# Changing a minibinder against an archaeal esterase

The target is an esterase from Archaea.

Target sequence: MREHTSHFRVGFGDTDSTGRVYFPVYVRWIDEAFIEMLRLAGVTFKPDGGLRVDDETLGVTFVIGEYSCRIESPSTYDDQILVRVHVEEVRKKVLRVEALISTPAQDLILAKGGITYVCVDMSSGKSAEIPDKILSRIL

Starting binder: MDEPKALRIARKAIREAAENPEIEEIVSEEDGYRVTARPPEGGRLAVVIDPEGKIFLKWIADEFIN

Computed backbone of the complex, before any changes:
């Protein structure tokens, strides 16, 4: 599974004092959409952050190495939001997810952004190669 | 967008992205403003406001900074 679309509804906790969506929320939506894409592909997180493929623990996790987001139009409480994520690039230890955030009809672009994830060995805390079991599920 | 408004927007975006960030640099560029900061949790945060007032937010972990 290389692409996924998640739906969100803007809550009061997502907005600032002006009633507009708080800027980092767009990045959180991208991350949440990617996590859901992983889940639908059978790749899940344990409570300690460790990754599983189906029920097999892999001893690695993903951490965010960088993010970026360009906000094109504001959003406010009770708006419905589409977040389309896709795997843009895969390297040995790193993957880049890019996203388009839009209205439900996809007629207005609200934001564009992405997250670069680093695979980390949980026992050493150092970067590690992304397991093939994960790659076969998201490519 | 005038200079004080663009700067207020950039500072707001930085405070939203990190708690108590240390401002490194504020640059007025031909096509907008760029503000960089160091969050206490690490990395480098940048906000760019373009001439139309659109906001670009970026964060990079220390391990990725060249």
């Amino acid at each position: 599974m290389r692409e996924h679309t998640s739906h969100f509804r803007v809550g009061f906790g997502d907005t600032d004092s002006t009633g507009r969506v708080y800027f980092p929320v767009y990045v959180r939506w991208i991350d949440e959409a990617f996590i859901e894409m992983l889940r639908l592909a059978g790749v899940t997180f344990k409570p300690d952050g460790g990754l599983r493929v189906d029920d097999e623990t892999l001893g690695v996790t993903f951490v965010i190495g960088e993010y970026s987001c360009r906000i094109e139009s504001p959003s406010t409480y009770d708006d419905q939001i589409l977040v389309r994520v896709h795997v843009e690039e895969v390297r040995k230890k790193v993957l880049r997810v890019e996203a388009l955030i839009s209205t439900p009809a996809q007629d207005l672009i609200l934001a564009k952004g992405g997250i670069t994830y680093v695979c980390v060995d949980m026992s050493s805390g150092k970067s590690a190669e992304i397991p093939d079991k994960i790659l076969s599920r998201i490519l | 967008m005038d200079e004080p408004k663009a700067l207020r927007i950039a500072r707001k975006a930085i405070r939203e992205a990190a708690e108590n960030p240390e401002i490194e640099e504020i640059v007025s560029e031909e096509d907008g403003y760029r503000v960089t900061a160091r969050p206490p949790e690490g990395g480098r945060l940048a906000v760019v406001i373009d001439p139309e007032g659109k906001i670009f937010l970026k964060w990079i972990a220390d391990e990725f900074i060249n």

Every structure and outcome here comes from computational prediction, not measurement.

## Step 1: F56A and F64W

Problem: F56A with F64W: keep or toss, binding-wise?

Solution: Either; predicted binding is about the same, and the starting design remains the running best. On binder strand 4, A56 still touches target R70 but loses S68 and C69. In a binder loop, W64 retains target G65 and V118 but loses E66 and T116. That packing seems dispensable here.

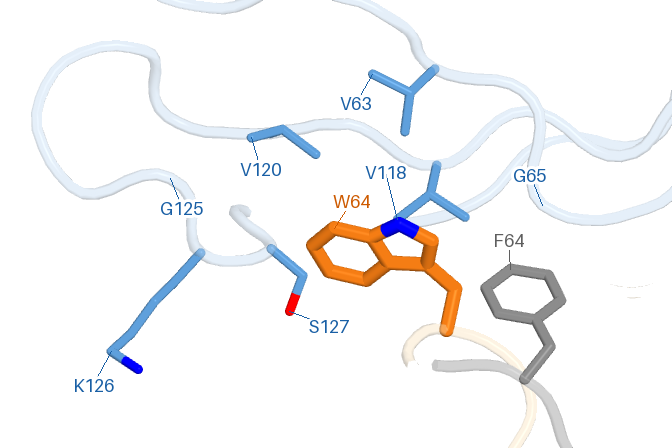
F64W near target G65 and V118, with the old binder overlaid on the new pose, old side chain gray, new orange and target residues blue. Each close-up shows one of several predicted models, with close polar atoms joined by dashes; a bond that most other predictions lack is treated as absent in the text.

## Step 2: I55F and A61E

Problem: Are I55F and A61E likely to reinforce the interaction?

Solution: No, the prediction has it severely undermined, with no reliable placement. Binder I55 originally packs against target F23 and pairs backbones with I71, while binder A61 lies against target G65. Added bulk or charge may disrupt this pairing.

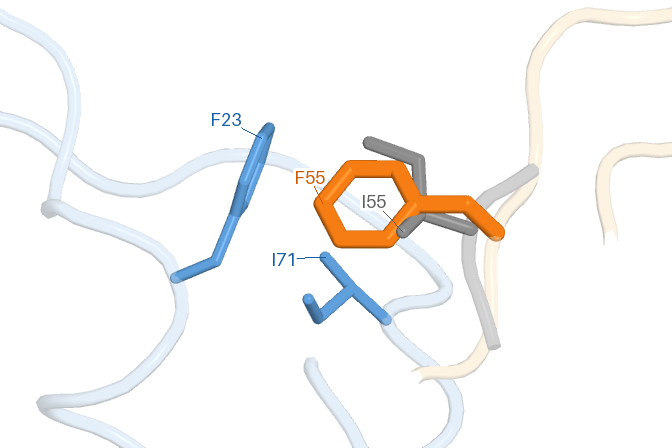
I55F overlaid on the earlier pose, beside target F23 and I71.

## Step 3: E16Q

Problem: What's the binding outcome of E16Q?

Solution: A predicted improvement, carried forward. On binder helix 1, E16 puts a negative charge near target D16. Glutamine hydrogen-bonds to that aspartate while preserving contacts with target Y22, F23 and P24. Trading repulsion for a hydrogen bond probably explains the gain.

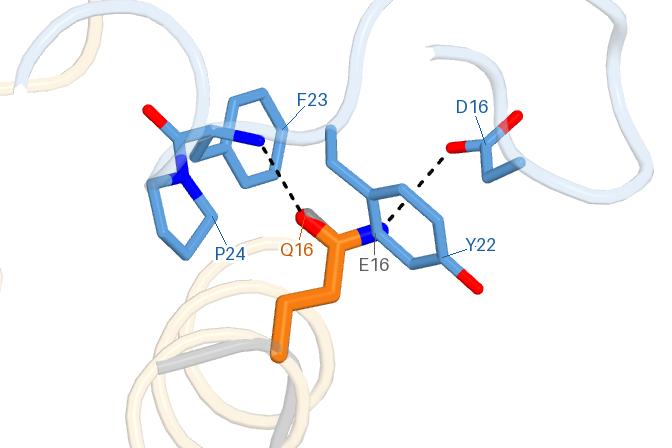
E16Q with target D16, Y22, F23 and P24.

## Step 4: L45K and I55L

Problem: Weaker or stronger: the binder with L45K and I55L?

Solution: Much weaker in prediction, with no dependable pose. L45, on binder strand 3, only grazes target Y67, so lysine might instead disturb the binder's fold. Leucine at 55 might fit target F23 less well than isoleucine.

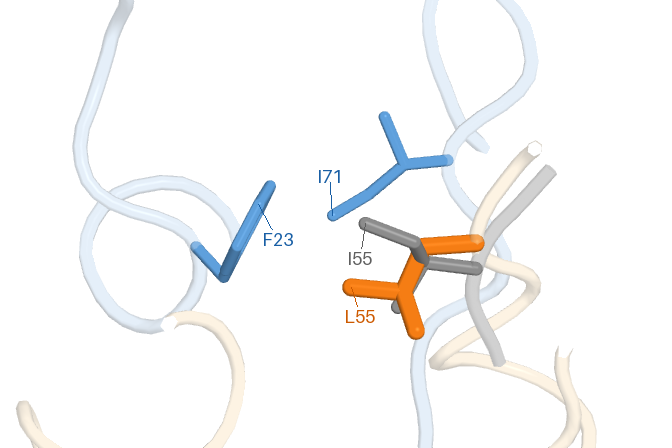
I55L overlaid on the earlier pose, beside target F23 and I71.

## Step 5: A13M, Q16M and I55V

Problem: Does the A13M, Q16M, I55V variant show enhanced affinity over the running best?

Solution: No, computed affinity is diminished. Binder positions 13 and 55 keep their contacts, but M16 loses the hydrogen bonds to target D16 and the F23 backbone. That loss is a plausible cause, though not isolated.

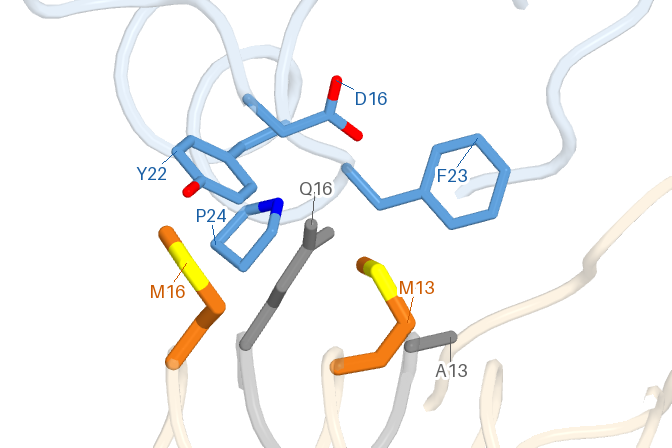
Q16M and A13M with target D16, Y22, F23 and P24.

## Step 6: I60T

Problem: Might the I60T variant be expected to bind more poorly?

Solution: No; it is predicted to bind better, and is kept. On binder strand 4, isoleucine merely rests against target E66, whereas threonine hydrogen-bonds to it. A hydroxyl likely suits this carboxylate enough to outweigh lost packing between binder A13, Q16 and I55 and target F23.

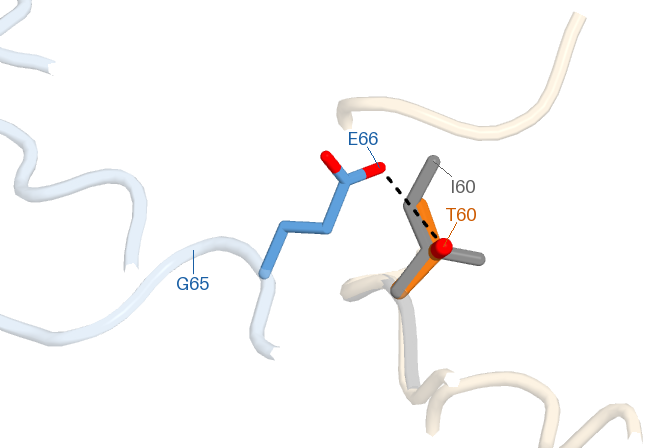
I60T with target G65 and E66.

## Step 7: F56K

Problem: F56K: keep or toss?

Solution: Toss; modelled binding worsens. Lysine loses target S68 and C69 and touches only R70, although binder L57 gains target Y67. Since alanine loses the same packing harmlessly in step 1, repulsion from the arginine is the likelier cause.

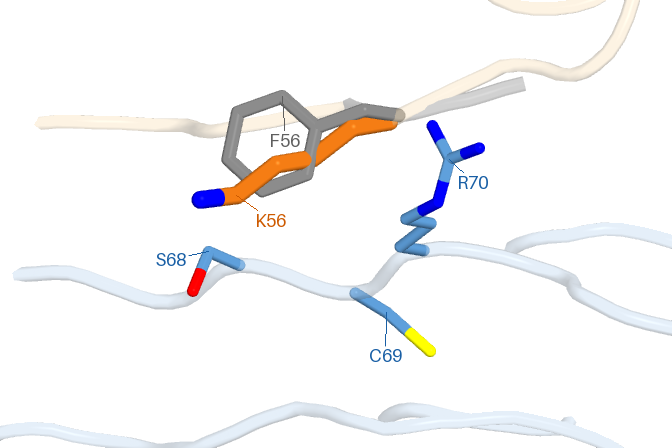
F56K with target S68, C69 and R70.

## Step 8: L57G

Problem: Is L57G likely to reinforce the interaction?

Solution: No, it is predicted to undermine it greatly, leaving the pose uncertain. Binder L57 packs against target F23 and pairs backbones with C69. Glycine removes the hydrophobic side chain and probably loosens the strand.

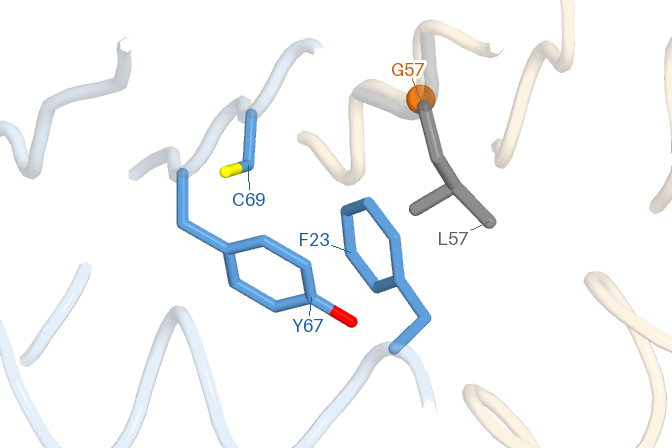
L57G overlaid on the earlier pose, near target F23, Y67 and C69.

## Step 9: I49V, F56E and A61M

Problem: What do I49V, F56E and A61M do to binding?

Solution: They bring a predicted improvement, and all three stay. Binder E56 touches only target R70, whose charge it complements. Binder M61 keeps alanine's contacts with target G65, position 49 still makes no lasting contact, and binder L57 gains target Y67. No single change can take the credit.

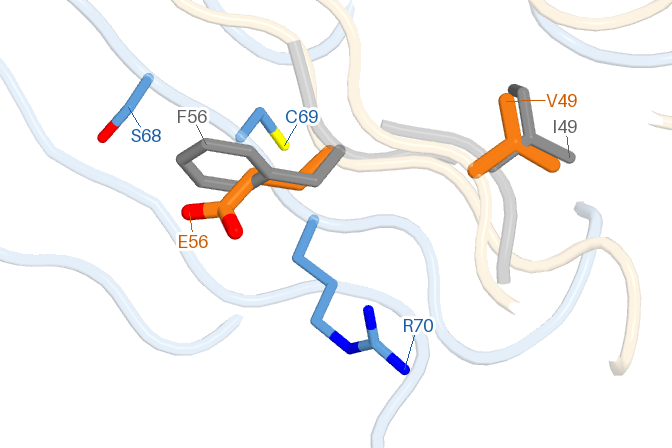
F56E and I49V with target S68, C69 and R70.

## Step 10: K12S, D50E and K58F

Problem: Weaker or stronger with K12S, D50E and K58F?

Solution: Weaker, as modelled. Binder E50 preserves the salt bridge to target R70, but serine at 12 loses the one to target D16. Binder F58 no longer touches target E66, and binder T60 stops hydrogen-bonding to it. These polar losses probably contribute.

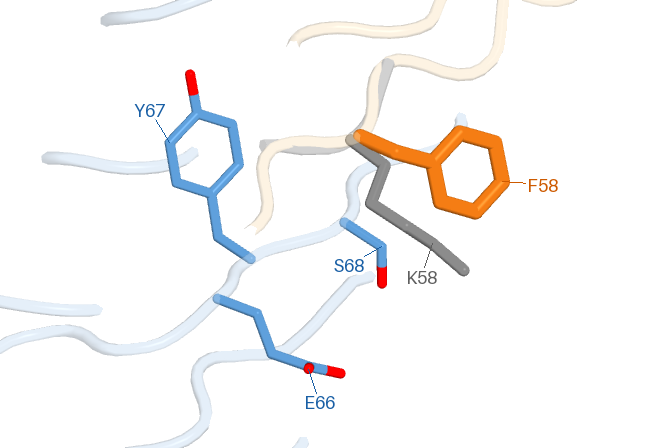
K58F with target E66, Y67 and S68.

## Step 11: I55A, K58M and T60F

Problem: Do I55A, K58M and T60F enhance affinity over the running best?

Solution: No, predicted affinity is sharply diminished, and no trustworthy pose emerges. The changes shrink a side chain touching target F23 and remove both the charge and the hydroxyl facing target E66. Any of these could matter.

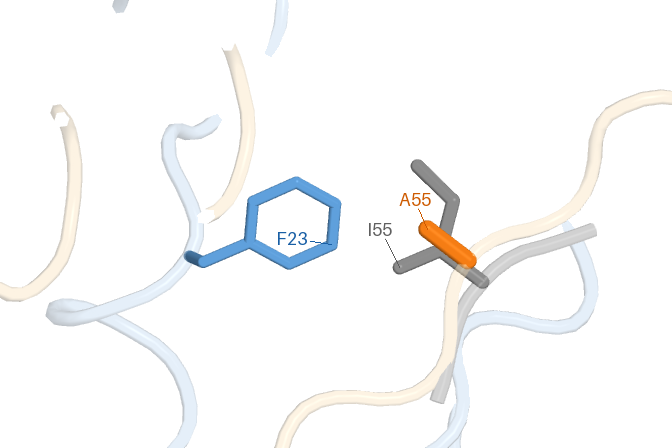
I55A overlaid on the earlier pose, beside target F23.

## Step 12: E56L

Problem: Might the E56L variant bind more poorly?

Solution: Yes, far poorer binding is expected, with no settled placement. Leucine removes the negative charge beside target R70, but earlier designs tolerate uncharged phenylalanine and alanine here. The contacts do not explain so large a drop.

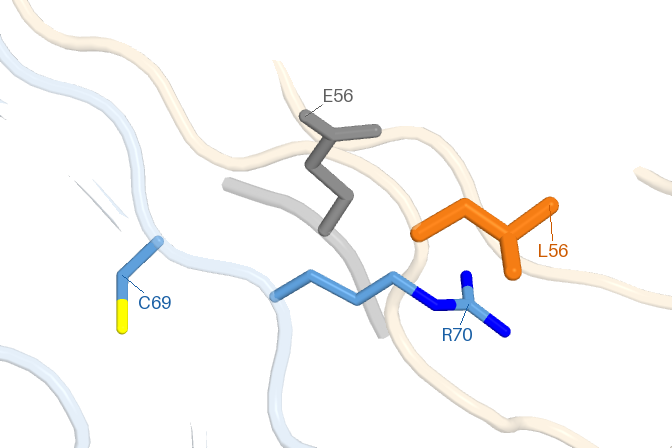
E56L overlaid on the earlier pose, near target C69 and R70.

## Step 13: K12E, L57E and W59S

Problem: K12E, L57E and W59S: keep or toss?

Solution: Toss; computed binding worsens drastically, and the pose is unreliable. Binder K12 bridges to target D16, which glutamate would likely repel. The other changes replace hydrophobic side chains on target Y67, including the tryptophan spanning target I64 through Y67.

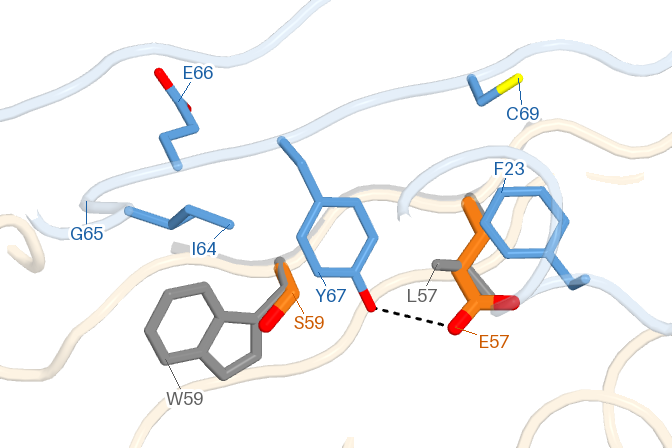
W59S and L57E with target F23, I64 through Y67, and C69.

## Step 14: I55W, W59V and M61Y

Problem: Is the interaction likely to be reinforced by I55W, W59V and M61Y?

Solution: No, it is heavily undermined in prediction. Backbone pairing survives, but binder V59 loses target I64, G65 and E66, and binder L57 loses target Y67. New packing by binder W55 on target I71, and binder Y61 on target I64 and Y67, apparently cannot compensate.

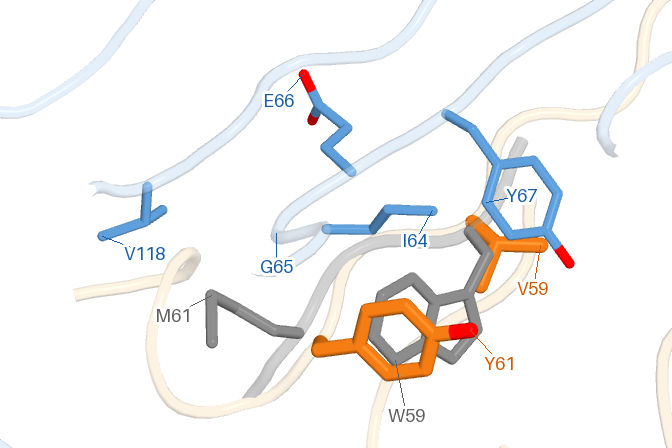
W59V and M61Y with target I64 through Y67 and V118.

## Step 15: R11E and L57M

Problem: What's the binding outcome of R11E with L57M?

Solution: A computed improvement; both are carried forward. Binder M57 keeps the backbone bond to target C69 while its packing shifts from target Y67 to F23. Flexible methionine may fit that ring well. Binder position 11 has no stable target contact either way, but could help indirectly.

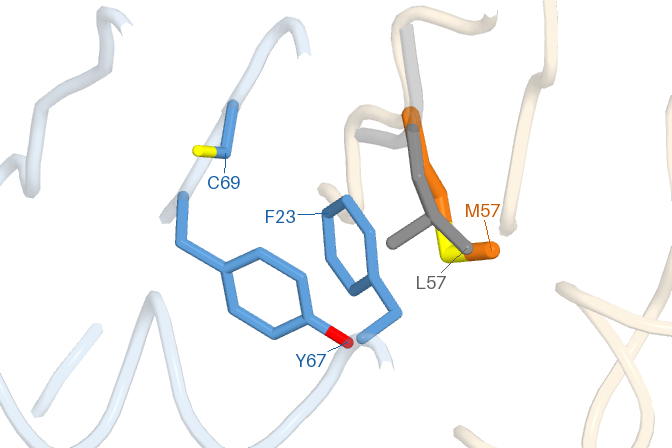
L57M with target F23, Y67 and C69.

## Step 16: E56Y and W59F

Problem: Weaker or stronger: the binder with E56Y and W59F?

Solution: Weaker, by prediction. Binder Y56 adds packing on target S68 and C69, but binder F59 reaches only target Y67, losing I64 through E66. As with valine, the smaller side chain seems unable to replace tryptophan's broad surface.

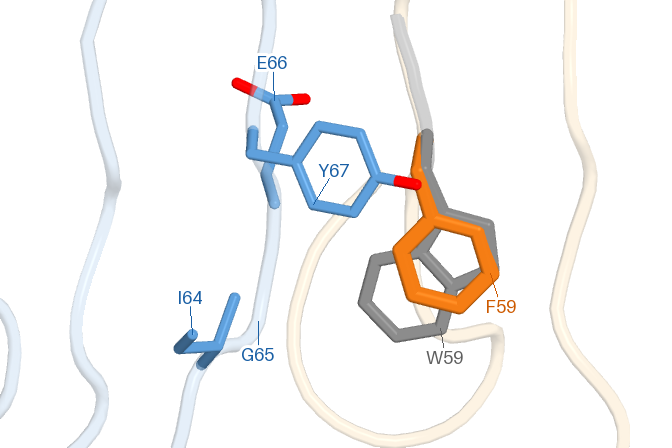
W59F with target I64, G65, E66 and Y67.

## Step 17: E56F

Problem: Does the E56F variant show enhanced affinity over the running best?

Solution: No, predicted affinity is comparable, so binder E56 stays. Phenylalanine regains target S68 and C69, while binder K54 loses packing on target E72. Extra surface may offset lost attraction to target R70. This tolerance of a ring also points toward W59F as step 16's liability.

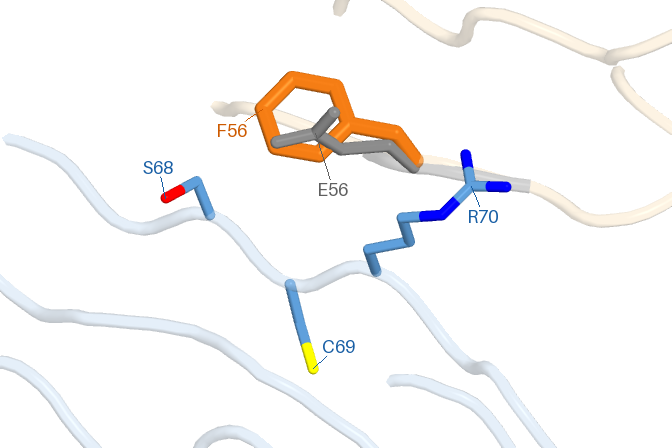
E56F with target S68, C69 and R70.

## Step 18: K12L, L45M and M61A

Problem: Might K12L, L45M and M61A make binding poorer?

Solution: Yes, poorer binding is expected. Binder position 45 still only brushes target Y67, and binder A61 keeps the contacts with target G65. The evident loss is the salt bridge from binder K12 to target D16, a suspect in step 10 too.

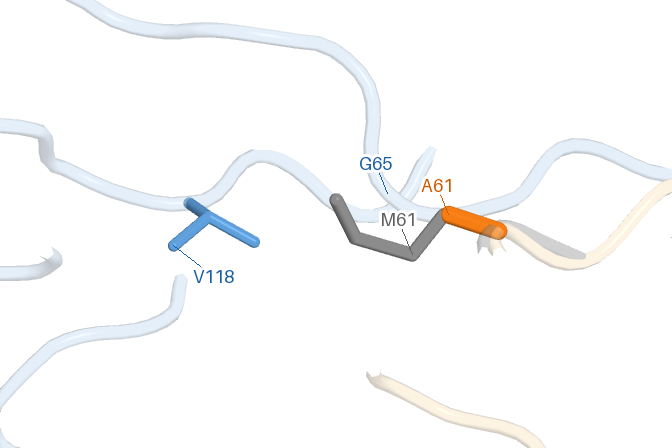
M61A with target G65 and V118.

## The final design

The best design comes from step 15 and carries R11E, E16Q, I49V, F56E, L57M, I60T and A61M. It is predicted to bind far better than the start, with a confidently modelled interface.

Final binder: MDEPKALRIAEKAIRQAAENPEIEEIVSEEDGYRVTARPPEGGRLAVVVDPEGKIEMKWTMDEFIN

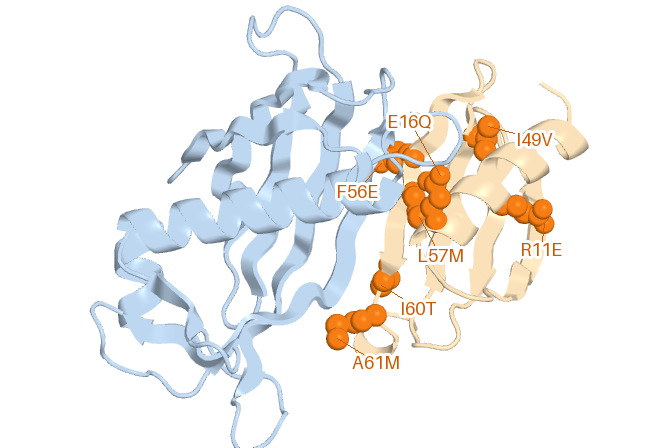
The final complex, with the target pale blue, the binder pale orange and side chains that differ from the start as orange spheres.

## What this target wants

The predictions favor a binder that pairs with the target's strand, through backbone bonds from binder positions 55, 57, 59 and 61 to target I71, C69, Y67 and G65. They favor hydrophobic side chains along it: isoleucine at 55, methionine or leucine at 57, and tryptophan at 59. Every replacement at 55 or 59 fares worse, though always alongside other changes.

Around that core, they favor polar partners for the target's charges: binder K12 and Q16 for target D16, binder K58 and T60 for target E66, binder D50 for target R70, and binder K54 for target E72. Of these, only Q16 and T60 are supported by single changes.

Glutamate and phenylalanine serve about equally at binder position 56. The predictions argue against lysine or leucine there, glycine at 57, and a negative charge facing target D16.